Interviewer: A lone tyrosine sits on a strand at this site, among hydrophobic and small polar residues. It belongs to our target, a DUF6303 family protein from Streptomyces, or possibly one domain of it.

The target sequence is: MEIKHDGTPYYAALVCSGTFGEPAAWTLHIVDEDGVMSEALFQWPCCSVPVPLLDRYDALAVIGFAPVTGGVEAWSWNECSREGAGSYFIATARVRPLRADELSAATGPTLKRLGM

The starting antibody Fv is: VH: QVQLLESGGKLVKPGGSLRLSCAASGFTIYESYMIWIRQAPGKGLEWISYINGGGDNTIYADSLMGRFTISRDNAKNSLYLQMNSLRTEDTAVYYCARYREILDKNGYIYPVILHWGQGTLVTVSS VL: DIVMTQSPLSLPVTPGEPASISCRSSQSLFFTDDDNDLEWYLQKPGQSPQLLIYLSSTRASGVPDRFSGSGSGTDFTLKISRVEAEDAGVYYCMQNKEFPLTFGGGTKVEIK

Structure prediction before any mutation:
């Protein structure tokens, strides 16, 4: 995915789904202006609770993004199911490319905990 | 930028064969379903074929099954349509298109015909 | 197969005036909530088609807000609030519920 720095809107998508015989995992994606999701950019092990908000934002910063609006209310949650396709949970939030001053402040320590 | 470029359209006689190609750039066709759609001169749009990302699931319009074969080469980032036993009613502009799942406002992953090629003209005439 | 019927076939419009295009399906296209498996495409003169509206009412990226889709079940409408010269072309509805994907016959919008 080619990242545009011209005000083009982006979303982050945090998805939890499983298939028969595979463990569930939380995966983080960037969604472009057309709605196309990237490949999974981060993955957290299966757990019973959603990825903590700070861990989401640390992962986003590594890939060059920041939330447009902070806090839990910025994430819209949906449980989705489609005939023949199974069920998944998905949370989305608006994101933007990091500004130049934010790039210099980005850190890697939290990413070590995420397996990056 | 995403681009799809069809090639191989030309004049052929009825009963002949022709292979169309579609070169994709700006995305990897592996991530996408791909389709062929045609438009006879001065007429509307007709879907004719579908192939999934892995190439193991193909679907054809009923009237065309057995004469046309869709295929993909993910290493070359290309889509193909082999057309056999061509008839005059197959005369059309042929479009390849990216049939891609996108995320909607309610969190559903939903496929749409997202990007269209420029088209290539196939003329079947004696 | 789901049959898609569009009207009118031709729609001459004065610039700045509204336009309305009807599409009907032979089967319900209901998906969920307010969403239906119905798309609208515009084919401008000399160009390939482009996506305008999906899920009956959601505008695709970059599509001006003068375009709106509405309807549910079997009856759908595309409206252009104030037609501009660049809106000339043939508009197609398409059902995206099942293969074969099927299009309406098209509505040619001409700017007078």
């Amino acid at each position: 995915m080619e990242i545009k720095h011209d005000g083009t809107p982006y979303y982050a998508a945090l998805v939890c789904s499983g298939t028969f015989g595979e463990p569930a995992a939380w995966t983080l994606h960037i969604v472009d202006e057309d709605g196309v999701m990237s490949e999974a950019l981060f993955q957290w092990p299966c757990c019973s609770v959603p990825v903590p908000l700070l861990d989401r934002y640390d992962a986003l910063a590594v890939i060059g993004f920041a939330p447009v609006t902070g806090g839990v209310e910025a994430w819209s949650w949906n449980e989705c199911s489609r005939e023949g396709a199974g069920s998944y949970f998905i949370a989305t939030a608006r994101v933007r490319p990091l500004r130049a001053d934010e790039l210099s402040a980005a850190t890697g320590p939290t990413l070590k905990r995420l397996g990056m | 930028q995403v681009q799809l470029l069809e090639s191989g359209g030309k004049l052929v006689k009825p009963g002949g064969s022709l292979r169309l190609s579609c070169a994709a750039s700006g995305f990897t066709i592996y991530e996408s379903y791909m389709i062929w759609i045609r438009q006879a001169p001065g007429k509307g749009l007709e879907w004719i074929s579908y192939i999934n990302g892995g190439g193991d699931n193909t679907i054809y319009a009923d009237s065309l099954m057995g004469r046309f074969t869709i295929s993909r080469d993910n290493a070359k980032n290309s889509l193909y349509l082999q057309m056999n036993s061509l008839r005059t009613e197959d005369t059309a502009v042929y479009y390849c298109a990216r049939y891609r799942e996108i995320l909607d406002k309610n969190g559903y992953i939903y496929p749409v015909i997202l990007h269209w090629g420029q088209g290539t003209l196939v003329t079947v005439s004696s | 197969d789901i049959v898609m019927t569009q009207s009118p076939l031709s729609l001459p419009v004065t610039p700045g005036e509204p336009a309305s295009i009807s599409c009907r399906s032979s089967q319900s296209l209901f998906f969920t909530d307010d969403d239906n498996d119905l798309e609208w495409y515009l084919q401008k003169p000399g160009q390939s088609p482009q996506l305008l509206i999906y899920l009956s009412s959601t505008r695709a990226s970059g599509v001006p807000d003068r375009f709106s889709g509405s309807g549910s079940g079997t009856d759908f409408t595309l409206k252009i609030s104030r037609v501009e010269a660049e809106d000339a072309g043939v508009y197609y509805c398409m059902q995206n519920k099942e293969f074969p994907l099927t299009f309406g016959g098209g509505t040619k919008v001409e700017i007078k």

How should I read what follows?

Designer: All structures and binding outcomes are computed, with nothing measured. HC and LC mark the antibody's heavy and light chains, each numbered sequentially; residues without a chain label, like that tyrosine, Y88, are the target's. Initially, CDR-H3 reaches both the Y88 strand and a loop running from D34 to E39.

Interviewer: Tell me if HC E31Q, in CDR-H1, compromises binding.

Designer: Yes, predicted binding falls far below the starting design's. The glutamate only grazes V36, and with glutamine no reliable complex emerges. The mutation removes a charge while keeping the size, but so faint a contact doesn't explain the loss.

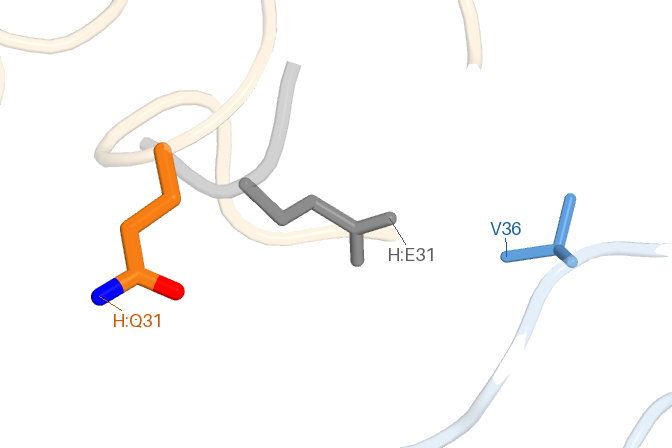
HC E31Q overlaid on the earlier pose near V36, with the old side chain gray, the new one orange and target residues blue. Each close-up shows one of several predicted models, with close polar atoms joined by dashes; the discussion ignores those that don't recur across predictions.

Interviewer: How would binding shift if the antibody took on HC N106D, in CDR-H3?

Designer: It would likely weaken sharply. The asparagine brushes N78 and C80, whereas the aspartate variant has no dependable pose. Those light contacts leave the reason unclear.

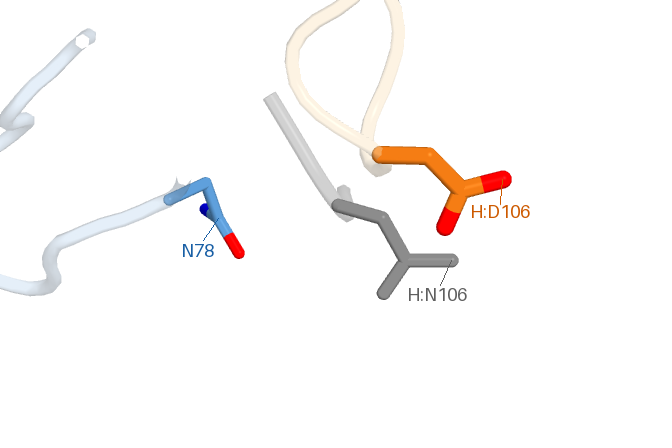
HC N106D beside the target's N78.

Interviewer: Assuming HC Y108F were built, would that CDR-H3 variant beat the best design so far?

Designer: Probably not; it would fall plainly short. Both rings rest against C80. The missing hydroxyl may matter, though no lost hydrogen bond accounts for it.

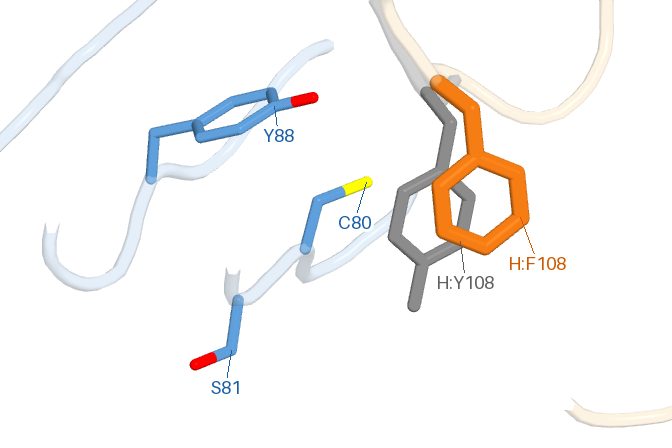
HC Y108F with the target's C80, S81 and Y88.

Interviewer: What's the likely effect of HC R98V+L103F+N106H, all in CDR-H3?

Designer: Likely a large loss in binding. Beforehand, HC L103 nestles against V31 and I90 and hydrogen-bonds to G35, backbone to backbone. HC R98 lightly touches V36, as HC N106 does N78 and C80. Afterwards, the antibody has no convincing placement. Phenylalanine might crowd the leucine's hydrophobic patch, but this trial can't separate the mutations.

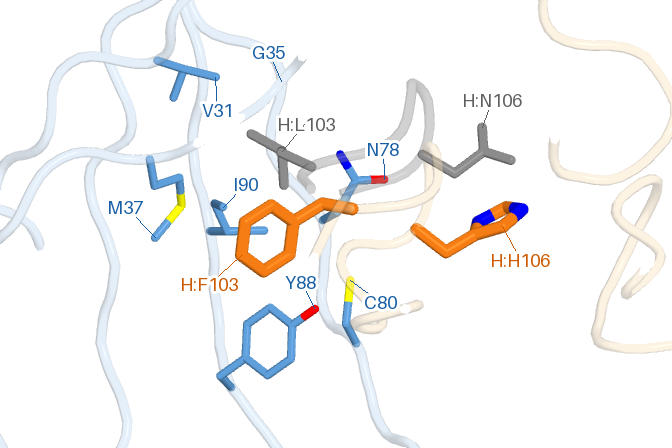
HC L103F and N106H overlaid on the earlier pose, near V31, G35, N78, C80 and I90.

Interviewer: Classify the effect of HC R100F, in CDR-H3, as increased, decreased or unchanged binding.

Designer: Decreased, and greatly, in the prediction. The arginine lies along V36 and hydrogen-bonds to the M37 backbone. With phenylalanine, no trustworthy complex forms. A broad, rigid ring may fit poorly against this loop.

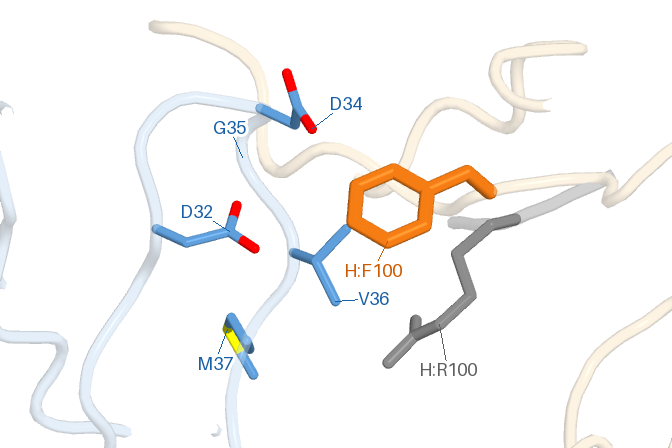
HC R100F overlaid on the earlier pose, beside G35, V36 and M37.

Interviewer: Does HC G55D+N106D+G107N bind the target more tightly than the best design so far?

Designer: Yes, it is predicted to, and all three mutations carry forward. In CDR-H3, HC G107 offers only a backbone hydrogen bond to Y88. Asparagine keeps that and adds an amide that leans on N78 and hydrogen-bonds to it. HC D106 just skims C80, and HC position 55, in CDR-H2, has no lasting target contact either way.

Elsewhere, HC E101 gains a backbone hydrogen bond with M37, HC I109 reaches V15, and LC S61 hydrogen-bonds to D34, while HC L114 leaves D34. The new asparagine is a plausible contributor, but nothing isolates it. Notice that HC N106D, damaging alone, is accommodated in this company.

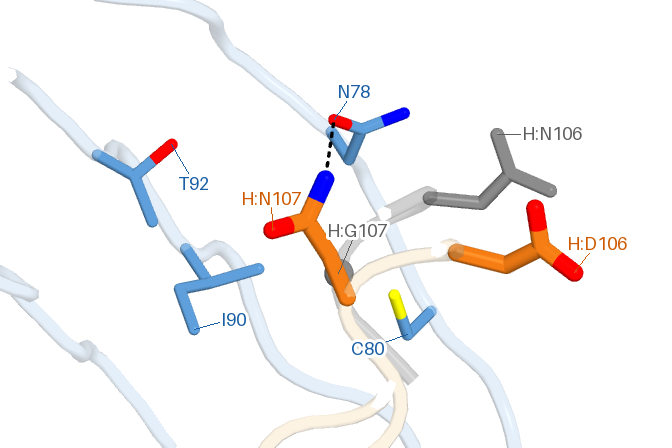
HC G107N and N106D with the target's N78, C80, I90 and T92.

Interviewer: Tell me if HC R100G compromises binding.

Designer: No, predicted binding is about level, and the best design so far keeps its arginine. Glycine gives up the contacts with V36 and M37, but HC T28 now meets E39, hydrogen-bonding through its own backbone, and HC E101 settles against M37. These may compensate. So phenylalanine's trouble could be its bulk more than the missing arginine, although that trial used a different background.

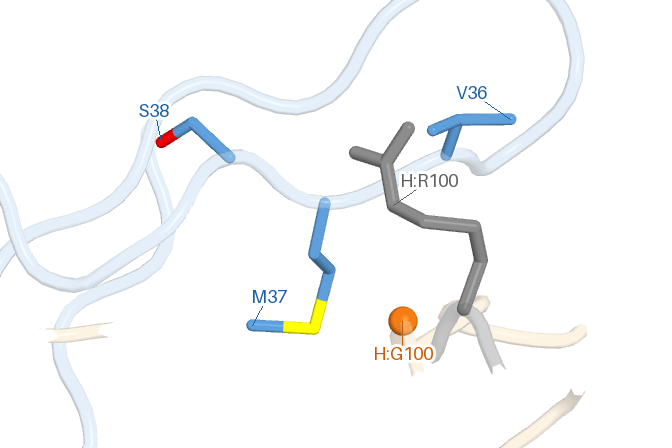
HC R100G beside the target's V36, M37 and S38.

Interviewer: How would binding shift with HC L103I+Y108F+I109T, all in CDR-H3?

Designer: It would likely weaken severely. In the best design so far, HC L103 contacts V31, M37 and I90, and HC Y108 covers C80. HC I109 sits against V15, M37, Y88 and I90, with its backbone hydrogen-bonded to R82 and Y88. The variant finds no reliable pose. Moving the leucine's branch and putting polar threonine on a hydrophobic surface could both disturb packing, and HC Y108F already fares worse alone.

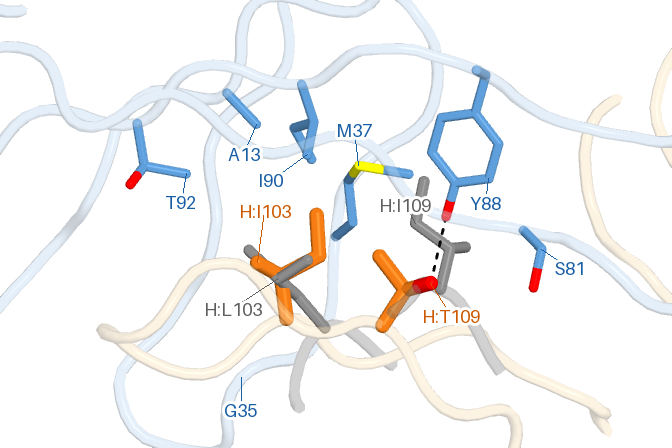
HC L103I and I109T with the target's G35, M37, Y88 and I90.

Interviewer: Assuming HC E31Y+Y110P plus LC K97T were built, would it beat the best design so far?

Designer: Probably not; it would fall far short. HC E31 now lies against E39, despite their like charges. HC Y110, in CDR-H3, grazes R82, and LC K97, in CDR-L3, forms a salt bridge with E83. No credible complex remains after the mutations. Any relief of repulsion may be outweighed by losing the salt bridge or by proline constraining the loop.

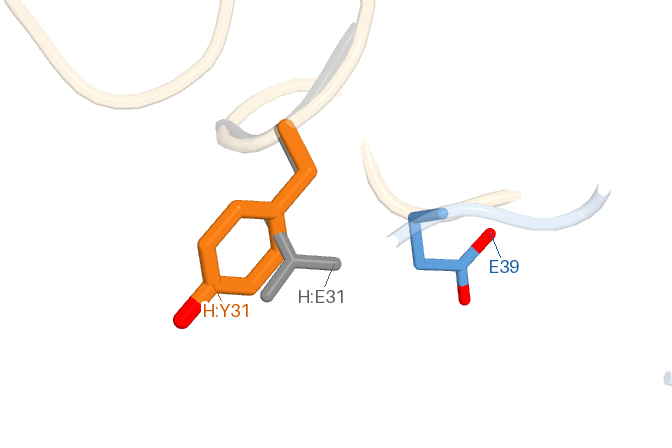
HC E31Y overlaid on the earlier pose, next to E39.

Interviewer: What's the likely effect of HC Y108Q+I109L plus LC S61R?

Designer: Likely a steep loss in binding. The mutations remove the ring on C80, reshape the side chain against V15, M37, Y88 and I90, and replace the CDR-L2 serine that hydrogen-bonds to D34. Arginine could in principle pair with D34, but no dependable pose appears, and the blame can't be divided.

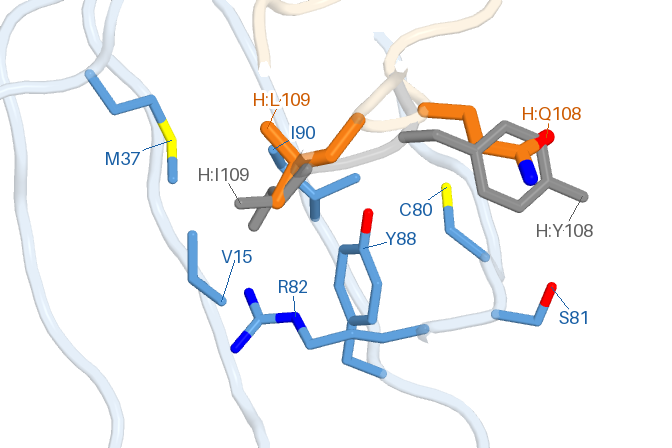
HC I109L and Y108Q with the target's V15, M37, C80, Y88 and I90.

Interviewer: Classify the effect of HC N107Q on binding.

Designer: Increased, according to the prediction, so this becomes the best design so far. Asparagine engages N78. Glutamine, one carbon longer, instead hydrogen-bonds to T92 and the S76 backbone while lying against I90 and T92. The backbone bond to Y88 survives, HC D106 now bonds to N78 through its own backbone, and HC E101 rests on M37. The extra reach seems to let the amide link neighbouring strands while its carbon chain covers a hydrophobic surface.

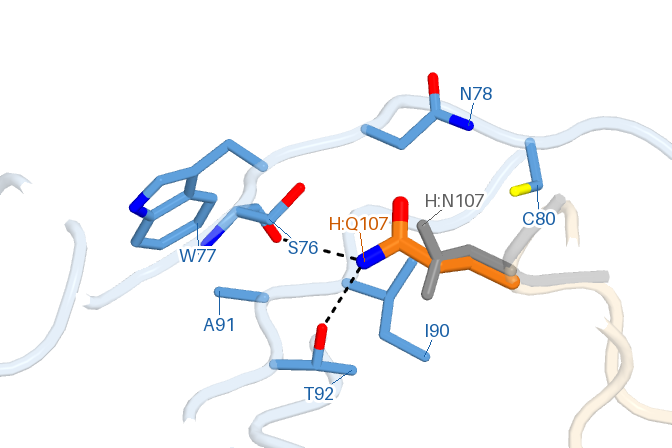
HC N107Q with the target's S76, N78, I90 and T92.

Interviewer: Does LC D33N, in CDR-L1, bind more tightly than the best design so far?

Designer: No, predicted binding is essentially unchanged, and the aspartate stays. Neither residue makes sustained contact with the target, which is consistent with the charge mattering little here.

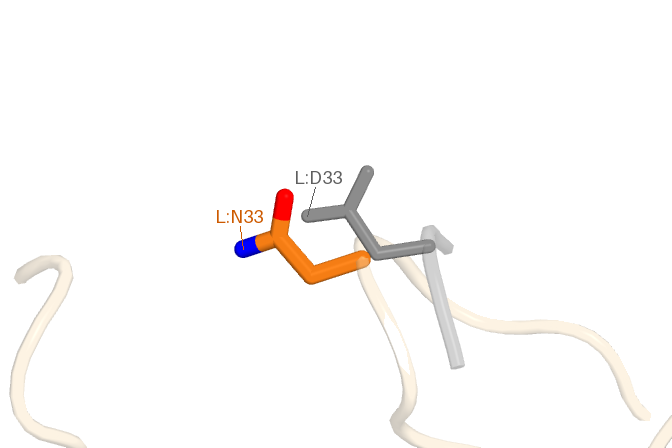
LC D33N, with no target residue near enough to draw.

Interviewer: Tell me if HC E101T+Q107N+I109L, all in CDR-H3, compromises binding.

Designer: Yes, heavily, in the prediction. The originals hold M37 through HC E101, S76 and T92 through HC Q107, and V15, M37 and Y88 through HC I109. The variant has no convincing placement. Shortening the glutamine reverses a gain, but asparagine supports a complex in an earlier trial, so the other mutations probably contribute.

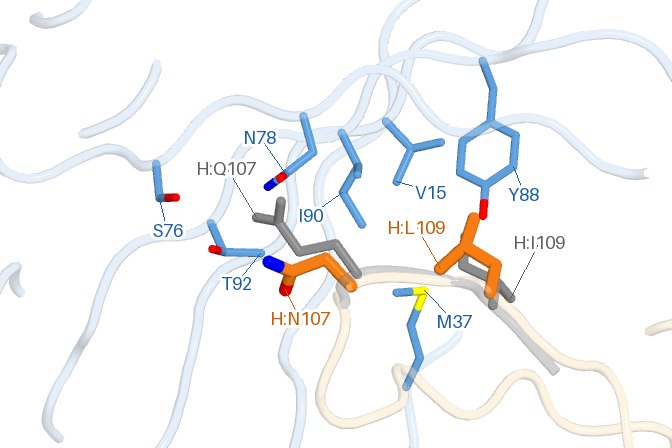
HC I109L and Q107N with the target's V15, M37, S76, Y88 and T92.

Interviewer: How would binding shift with HC G54Y+Q107N+I109L?

Designer: It would likely weaken drastically. HC G54, in CDR-H2, has no regular target contact, while the other mutations again disturb the residues facing S76, T92, V15 and Y88. No reliable pose results, even with HC E101 retained. Leucine branches farther from the backbone than isoleucine and may fit this surface badly, but it is never tried alone.

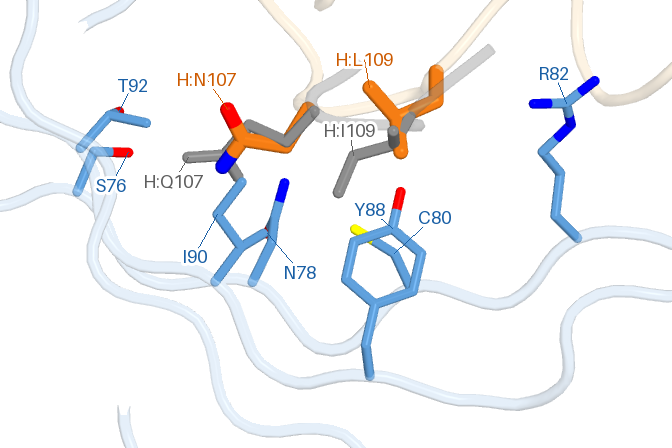
HC Q107N and I109L with the target's S76, N78, Y88, I90 and T92.

Interviewer: Which design comes out best overall?

Designer: The one carrying HC G55D+N106D+G107Q. It is predicted to bind far better than the start, though its modelled interface is only moderately confident.

Its sequence is: VH: QVQLLESGGKLVKPGGSLRLSCAASGFTIYESYMIWIRQAPGKGLEWISYINGGDDNTIYADSLMGRFTISRDNAKNSLYLQMNSLRTEDTAVYYCARYREILDKDQYIYPVILHWGQGTLVTVSS VL: DIVMTQSPLSLPVTPGEPASISCRSSQSLFFTDDDNDLEWYLQKPGQSPQLLIYLSSTRASGVPDRFSGSGSGTDFTLKISRVEAEDAGVYYCMQNKEFPLTFGGGTKVEIK

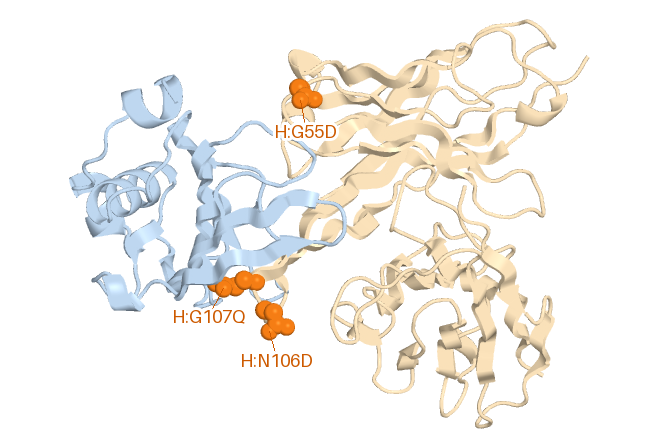
The final complex, with the target pale blue, the antibody pale orange and side chains that differ from the start as orange spheres.

Interviewer: What does this target want from a binder?

Designer: The predictions favor a CDR-H3 that combines backbone hydrogen bonds to G35, M37, N78 and Y88 with well-fitted side chains. The clearest preferences are glutamine at HC 107, reaching S76 and T92, and tyrosine over phenylalanine at HC 108, against C80. They also favor keeping hydrophobic HC L103 against V31 and I90, and HC I109 against V15, M37 and Y88, though those positions change only in combinations.

Around that core, the final model pairs HC R98 with E39 and LC D37 with R82 in salt bridges, and hydrogen-bonds LC S61 to D34. The predictions argue against phenylalanine at HC 100, glutamine at HC 31, HC N106D on its own, and reshaping several CDR-H3 packing residues at once.